Client: The target is a MarR family transcriptional regulator from Bosea: MAAFYDEAIAPVGVNIAQFSLMRTIARSAPVTLTELGRLTELDRSTVGRNVRVLEKMKLVALGRGKDQREATVSLSDAGRTVLEDGAPLWDAAQKALDDRLGAEAMRNLRAALDSL

The starting antibody Fv: VH: QVQLVQSGAEVKKPGSSVKVSCKASGGTLRSYFVGWVRQAPGQGLEWVGSVYPLLDLTNYARKFQGRVTITADKSSNIAYMELTSLRFEDTAVYYCARTERFFSKRNPHYTVNVLGVWGQGTTVTVSS VL: QSALTQPPSASGSPGQSVTISCTGTYNFDLSRQPVSWYQQHAGKVPKLMIFEDSERPSGVPDRFSGSKSGNTASLTVSGLQAEDEADYYCSSNLSGGYTVVFGGGTKLTVL

The predicted pose of the binder on its target:
């Protein structure tokens, strides 16, 4: 699953986990690490590490939240470019996987019926 | 070293179709874009379309939409371009080119994609 | 019409420098996209000379240099030699090559 997506997205230079996190940030930016943890169903420390990697790659920028209590995350210009460049690849990968899982499900059903 | 070898020259009548092949050796097409670029006599380079074989993902220049089909057989390492309803102005050399990925100097965590490997070109002449 | 605009011609004498421009049109913002440059001698296949705005592949002499400022990329050929007479194209790949754009080409003549 992850290897197929990583191969599919290879032209834009990020792995699938990074691309997925950036998509979530884009939909909710500016977003706190706490809220991003909720949206991704990851604990805050895991999200924090992942966001720090993206920041070192210059794909996201940290800002200040209201009242300066928690940092917020937004895409940089480079991060938006990665998402734009990856969109057709991501969409095609999702379709290819959906088609493959549908075909696999039908093969599994047929095999089970034949064993009776 | 990746090399691309294209099928031979074609002479076609207006209204017919041509299918050009592009076979890779020394490397794979599977997870690289293959672009098709044409050049009419005395004219510049013109992008026709691209395919990403792993995903069967294609994109065509608006000018060719409806007349071109680009495919790839990822198991045999061959890409194809078929152009239908040929016109006199379709007379050109047709190139296939595979992307190469370079590490970015600005950010070594990224790659930059360029058409780095070119086939020898296939001359298609549309004549009555 | 073309996403990238180049002058149709350029010229210089041996030993001089020539700069060829490449500017994004309304529908294409070159400032956010890496630019490559190709050299094509008459009857030959295109050869990659510059990628990522200013990087040279192995084997390309350093008298070929590239730059980009805002929406305009430039190829400079210094120490001009007779064999530099060729057509030069700027190009950019979107989404890894899903879309490819070319400039109209510039014919460089060495006088």
């Amino acid at each position: 699953m992850a290897a197929f997506y990583d191969e599919a997205i290879a032209p834009v230079g990020v792995n699938i986990a990074q691309f997925s996190l950036m998509r979530t940030i884009a939909r909710s930016a500016p977003v706190t690490l706490t809220e991003l943890g909720r949206l991704t169903e990851l604990d805050r420390s895991t999200v924090g590490r992942n966001v720090r990697v993206l920041e070192k790659m210059k794909l996201v920028a940290l800002g200040r939240g209201k009242d300066q209590r928690e940092a917020t995350v937004s895409l940089s210009d480079a991060g938006r470019t990665v998402l734009e460049d990856g969109a057709p690849l991501w969409d095609a990968a999702q379709k290819a996987l959906d088609d493959r899982l549908g075909a696999e499900a039908m093969r599994n059903l047929r095999a089970a019926l034949d064993s009776l | 070293q990746v090399q691309l070898v294209q099928s031979g020259a074609e002479v076609k009548k207006p209204g017919s179709s041509v299918k050009v092949s592009c076979k890779a050796s020394g490397g794979t097409l599977r997870s690289y874009f293959v672009g098709w670029v044409r050049q009419a006599p005395g004219q510049g380079l013109e992008w026709v379309g691209s395919v990403y074989p792993l995903l069967d993902l294609t994109n065509y220049a608006r000018k060719f939409q409806g007349r071109v089909t680009i495919t790839a057989d990822k198991s045999s390492n061959i890409a194809y371009m078929e152009l239908t309803s040929l016109r006199f102005e379709d007379t050109a050399v047709y190139y296939c080119a595979r992307t190469e990925r370079f590490f970015s100097k600005r950010n070594p965590h990224y790659t930059v994609n360029v058409l780095g490997v070119w086939g020898q070109g296939t001359t298609v002449t549309v004549s009555s | 019409q073309s996403a990238l605009t180049q002058p149709p011609s350029a010229s210089g004498s041996p030993g001089q420098s020539v700069t060829i421009s490449c500017t994004g049109t309304y529908n294409f913002d070159l400032s956010r996209q890496p630019v490559s440059w190709y050299q094509q001698h008459a009857g030959k296949v295109p050869k990659l000379m510059i990628f990522e705005d200013s990087e040279r592949p192995s084997g390309v002499p350093d008298r070929f240099s590239g730059s980009k400022s805002g929406n305009t990329a430039s190829l400079t050929v210094s120490g001009l030699q007779a064999e530099d007479e060729a057509d030069y194209y700027c190009s950019s790949n979107l989404s890894g090559g899903y879309t490819v754009v070319f400039g109209g080409g510039t014919k460089l003549t060495v006088l």

Consultant: All structures and binding effects here are computed, not measured.

Client: Numbering each chain sequentially, what does VL Leu94 to Ile do? This CDR-L3 leucine has no steady target contact.

Consultant: The mutant comes out far behind in the prediction, with no reliable pose. Contacts don't explain why.

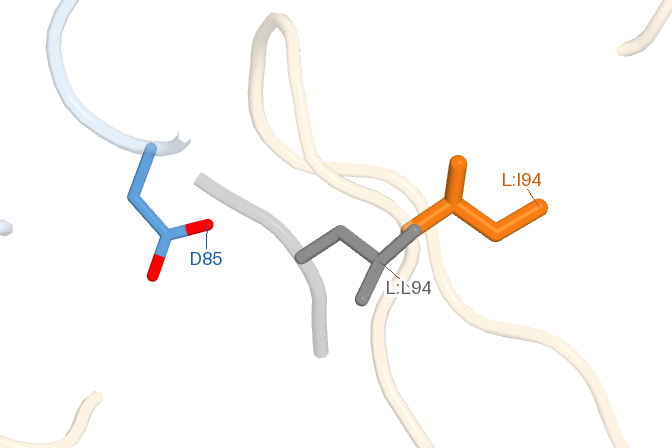
VL Leu94 to Ile near Asp85, overlaid on the earlier pose, with the old side chain gray, the new orange and target residues blue. These views use one predicted model apiece and draw its polar contacts as dashes; the text follows the consensus of the predictions, so the two can differ.

Client: What about VH Tyr52 to Asp with VL Ser95 to Leu? The tyrosine hydrogen-bonds to target Glu7's backbone and lies against Ala8, Pro11 and Leu89. The serine bonds to target Asp85's backbone.

Consultant: Computed binding drops sharply, and placement is uncertain. Aspartate probably suits that nonpolar patch poorly, but leucine also removes a hydroxyl, so either could matter.

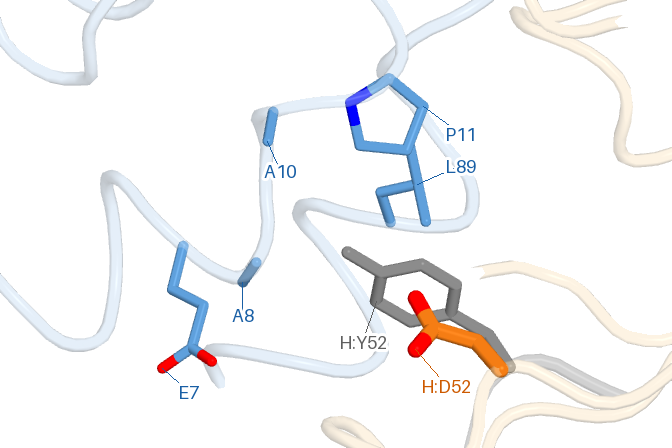
VH Tyr52 to Asp on the earlier pose, with target Glu7, Ala8, Ala10, Pro11 and Leu89.

Client: And VH Ser31 to Thr with VL Tyr98 to Phe? They touch target Glu7 and Pro88, respectively.

Consultant: The pair is predicted to destabilize the complex greatly. No dependable pose shows whether the added methyl or the lost hydroxyl matters.

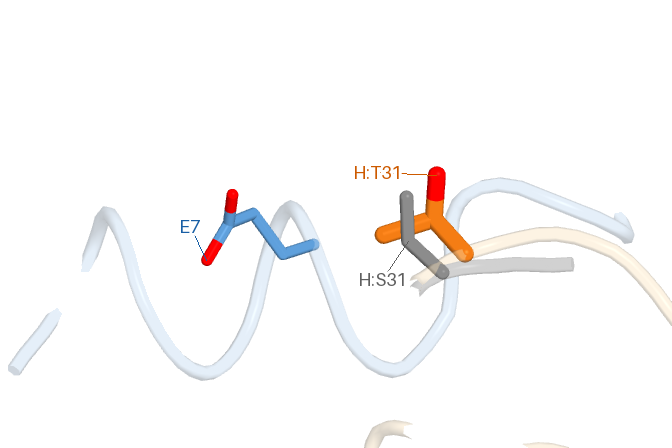
VH Ser31 to Thr beside target Glu7.

Client: Take VH Leu55 to Asp with VH Tyr110 to Gln. The leucine nestles among target Phe4, Ala8, Leu89, Ala92 and Ala93; the tyrosine meets target Leu59.

Consultant: This mutant falls far behind in the prediction, its position unresolved. Burying a charge in that hydrophobic patch is probably costly, though glutamine may contribute.

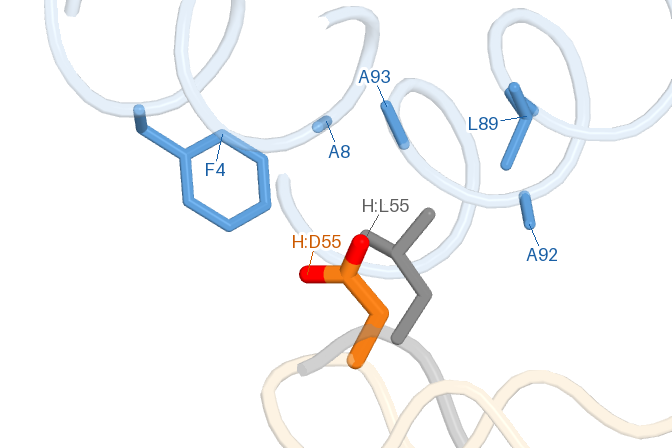
VH Leu55 to Asp on the earlier pose, with target Phe4, Ala8, Leu89, Ala92 and Ala93.

Client: How about VH Tyr110 to Ile with VL Ser95 to Gly, replacing the residues on target Leu59 and Asp85?

Consultant: Computed binding holds about level, so the working design stays. Isoleucine reaches target Leu59 and Val82, while glycine makes no steady contact. Both may be tolerated, or their effects may cancel.

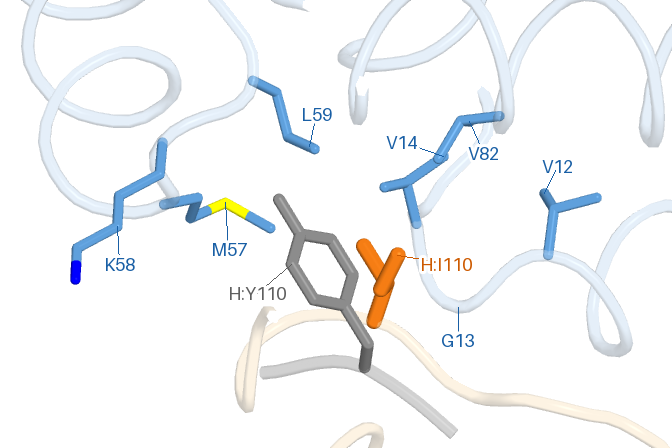
VH Tyr110 to Ile, with target residues including Leu59 and Val82.

Client: Suppose VH Tyr110, on target Leu59, goes to Asn, alongside VL Gln33 to Asn, which has no steady contact to lose?

Consultant: Computed binding goes down steeply. The model cannot place this mutant convincingly, leaving each mutation's share unclear.

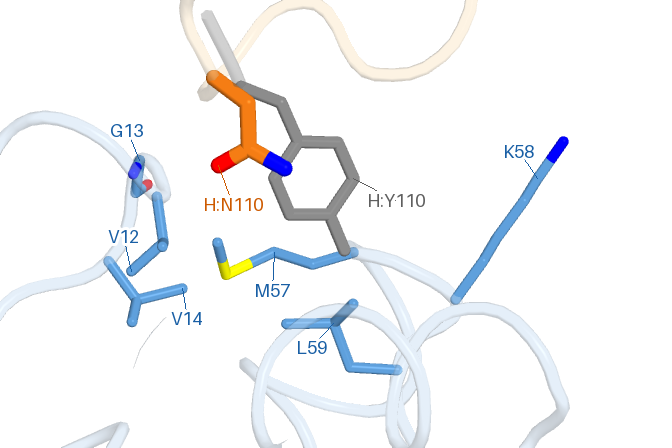
VH Tyr110 to Asn on the earlier pose, with target residues including Met57 and Leu59.

Client: And VH Tyr110 to Asn alone, at that same Leu59 contact?

Consultant: It comes out behind in the prediction, less severely, again without a trustworthy pose. A small polar side chain probably covers the target's leucine less well than tyrosine or isoleucine does.

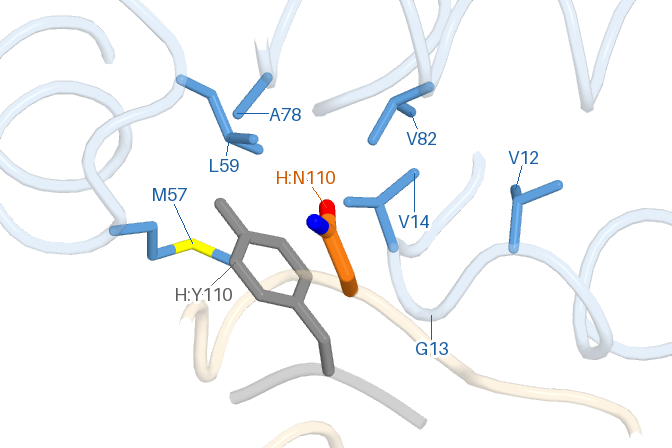
VH Tyr110 to Asn on the earlier pose, with target residues including Met57, Leu59 and Val82.

Client: What of VL Tyr98 to Arg? The ring rests on target Pro88.

Consultant: It is predicted to stabilize the complex and becomes the working design. Arginine still touches Pro88, plausibly through its long aliphatic stem. No new contact explains the gain.

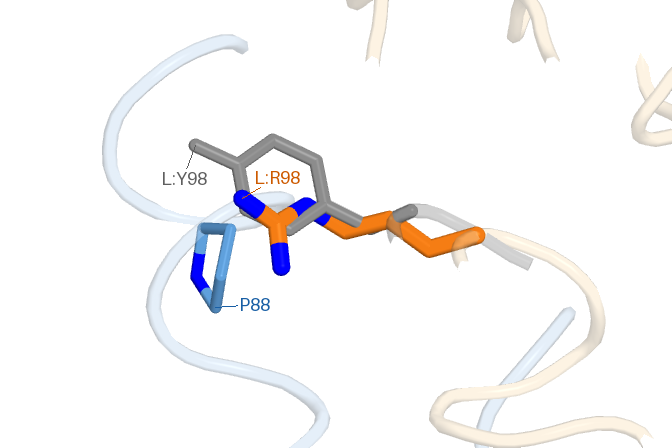
VL Tyr98 to Arg beside target Pro88.

Client: What happens with VL Asp53 to Val plus VL Leu94 to Ile? Neither original residue steadily touches the target.

Consultant: Computed binding goes up, and both join the working design. The new residues make no steady contact either, though VH Asn113 regains its packing against target Pro11. The effect may be indirect. Since VL Ile94 fared badly alone in the starting design, context seems to matter.

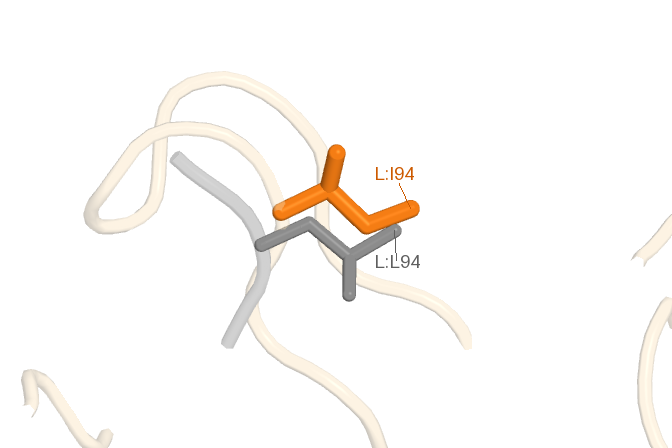
VL Leu94 to Ile, with no target residue near enough to draw.

Client: Consider VH Tyr52 to Val with VL Ser95 to Tyr. Tyr52 spans target Glu7, Ala8, Pro11 and Leu89; Ser95 hydrogen-bonds to target Asp85.

Consultant: The prediction puts this mutant far behind, with no credible pose. Valine lacks the ring's reach and hydroxyl, and tyrosine may crowd VL position 95. The two effects cannot be separated.

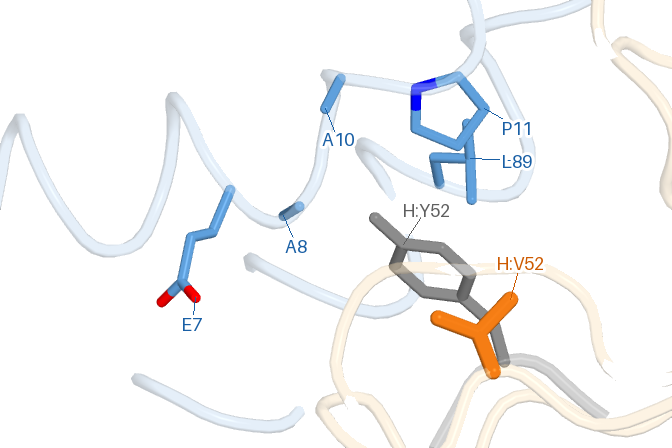
VH Tyr52 to Val on the earlier pose, with target Glu7, Ala8, Ala10, Pro11 and Leu89.

Client: And VH Arg30 to Phe with VL Gly96 to Phe? The arginine forms a salt bridge with target Glu7; the glycine grazes target Pro11.

Consultant: Computed binding goes down. VH Phe30 touches Glu7 without pairing charges, and VL Phe96 reaches target Pro11, Val12, Asp85 and Gly86. VH Tyr52 gains a bond to target Ala8's backbone and VH Tyr110 meets target Gly13, but VH Leu54 and Leu55 lose target Phe4. The lost salt bridge and packing may outweigh the additions.

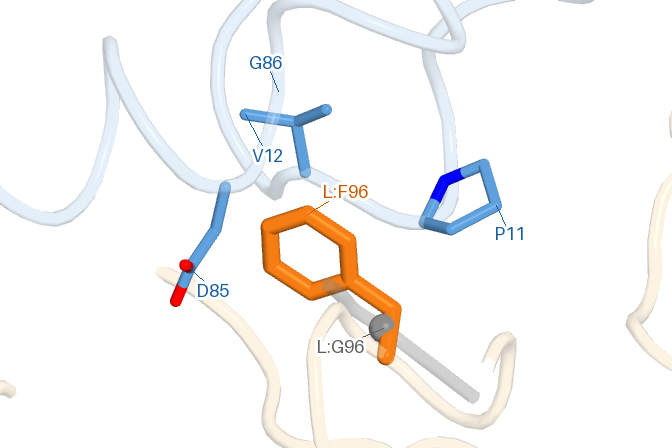
VL Gly96 to Phe, with target Pro11, Val12, Asp85 and Gly86.

Client: How does VH Arg101 to Leu fare with VL Ser95 to Gly? The arginine lies against target Ala10, and the serine bonds to target Asp85.

Consultant: Together they are predicted to destabilize the complex severely, leaving the pose in doubt. VL Gly95 appeared in a neutral pair earlier, so suspicion falls on losing the arginine, though that is unproven.

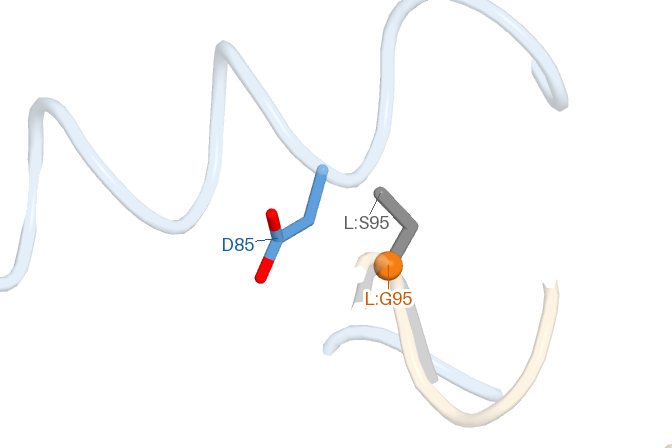
VL Ser95 to Gly on the earlier pose, beside target Asp85.

Client: What about VH Asn113 to Gly with VL Ser95 to Gly? The asparagine touches target Pro11 and bonds to its backbone; the serine bonds to target Asp85.

Consultant: The mutant comes out ahead in the prediction and becomes the working design. Both hydrogen bonds disappear: VH Gly113 has no steady contact, and VL Gly95 only brushes target Pro11, Val12 and Asp85. VH Tyr110 gains target Gly13. Perhaps the glycines let the loops settle better, but neither earns the credit alone.

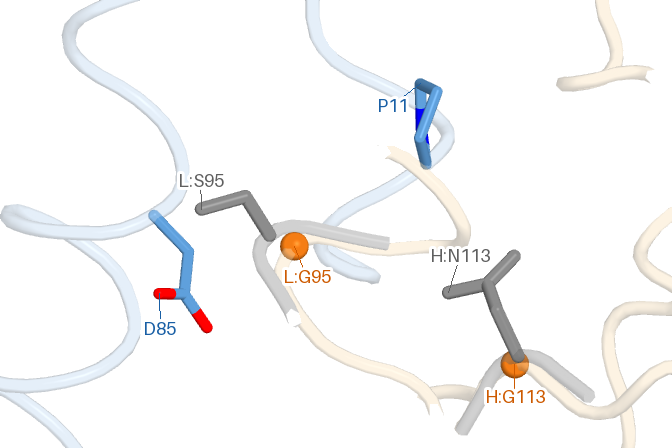
VL Ser95 to Gly and VH Asn113 to Gly, with target Pro11 and Asp85.

Client: And VH Leu54 to Ile with VH Tyr110 to Phe? The leucine contacts target Phe4, Glu7 and Ala8; the tyrosine covers target Gly13, Met57 and Leu59.

Consultant: Computed binding goes far down. The pose shifts: VH Ile54 loses Ala8, VH Phe110 merely skims Gly13, and VH His109 leaves target Lys56. Altered branching or the missing hydroxyl could unsettle the fit.

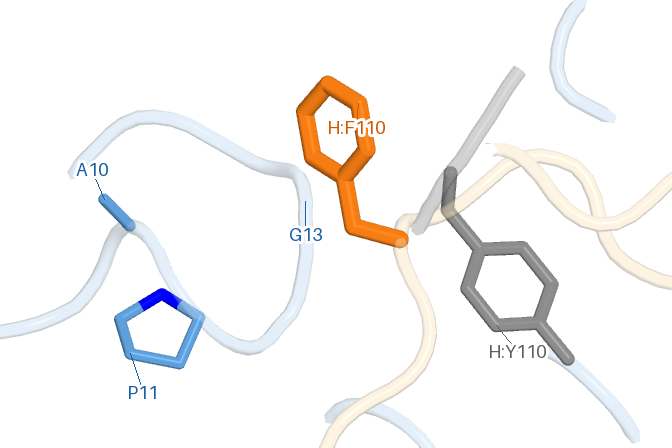
VH Tyr110 to Phe, the old binder overlaid on the new pose, with target Ala10, Pro11 and Gly13.

Client: Which design is best overall?

Consultant: The one carrying VH Asn113 to Gly, and VL Asp53 to Val, Leu94 to Ile, Ser95 to Gly and Tyr98 to Arg. It comes out far ahead of the start in the prediction, with a confidently modelled interface.

Its sequence: VH: QVQLVQSGAEVKKPGSSVKVSCKASGGTLRSYFVGWVRQAPGQGLEWVGSVYPLLDLTNYARKFQGRVTITADKSSNIAYMELTSLRFEDTAVYYCARTERFFSKRNPHYTVGVLGVWGQGTTVTVSS VL: QSALTQPPSASGSPGQSVTISCTGTYNFDLSRQPVSWYQQHAGKVPKLMIFEVSERPSGVPDRFSGSKSGNTASLTVSGLQAEDEADYYCSSNIGGGRTVVFGGGTKLTVL

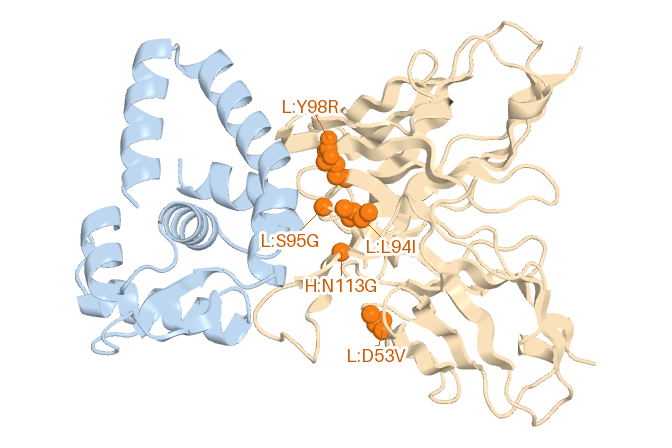
The whole final complex, target pale blue and binder pale orange, with side chains that differ from the start as orange spheres.

Client: What does this target want from a binder?

Consultant: The predictions favor aromatic and aliphatic cover for target Phe4, Ala8, Pro11, Pro88, Leu89, Ala92 and Ala93, supplied by VH Phe33, Tyr52, Leu54, Leu55 and Leu57. Target Glu7 takes a positive charge from VH Arg30 and a backbone hydrogen bond from VH Tyr52. VH His109 and Tyr110 cover the region around target Met57, and position 110 seems to need bulk with a nonpolar surface.

They also favor arginine at VH 101 and VL 98, against target Ala10 and Pro88, and paired glycines at VH 113 and VL 95. They disfavor asparagine at VH 110 and, on evidence from paired mutations only, aspartate at VH 52 or 55, shrinking VH Tyr52, bulk at VL 95 or 96, and giving up the Glu7 salt bridge.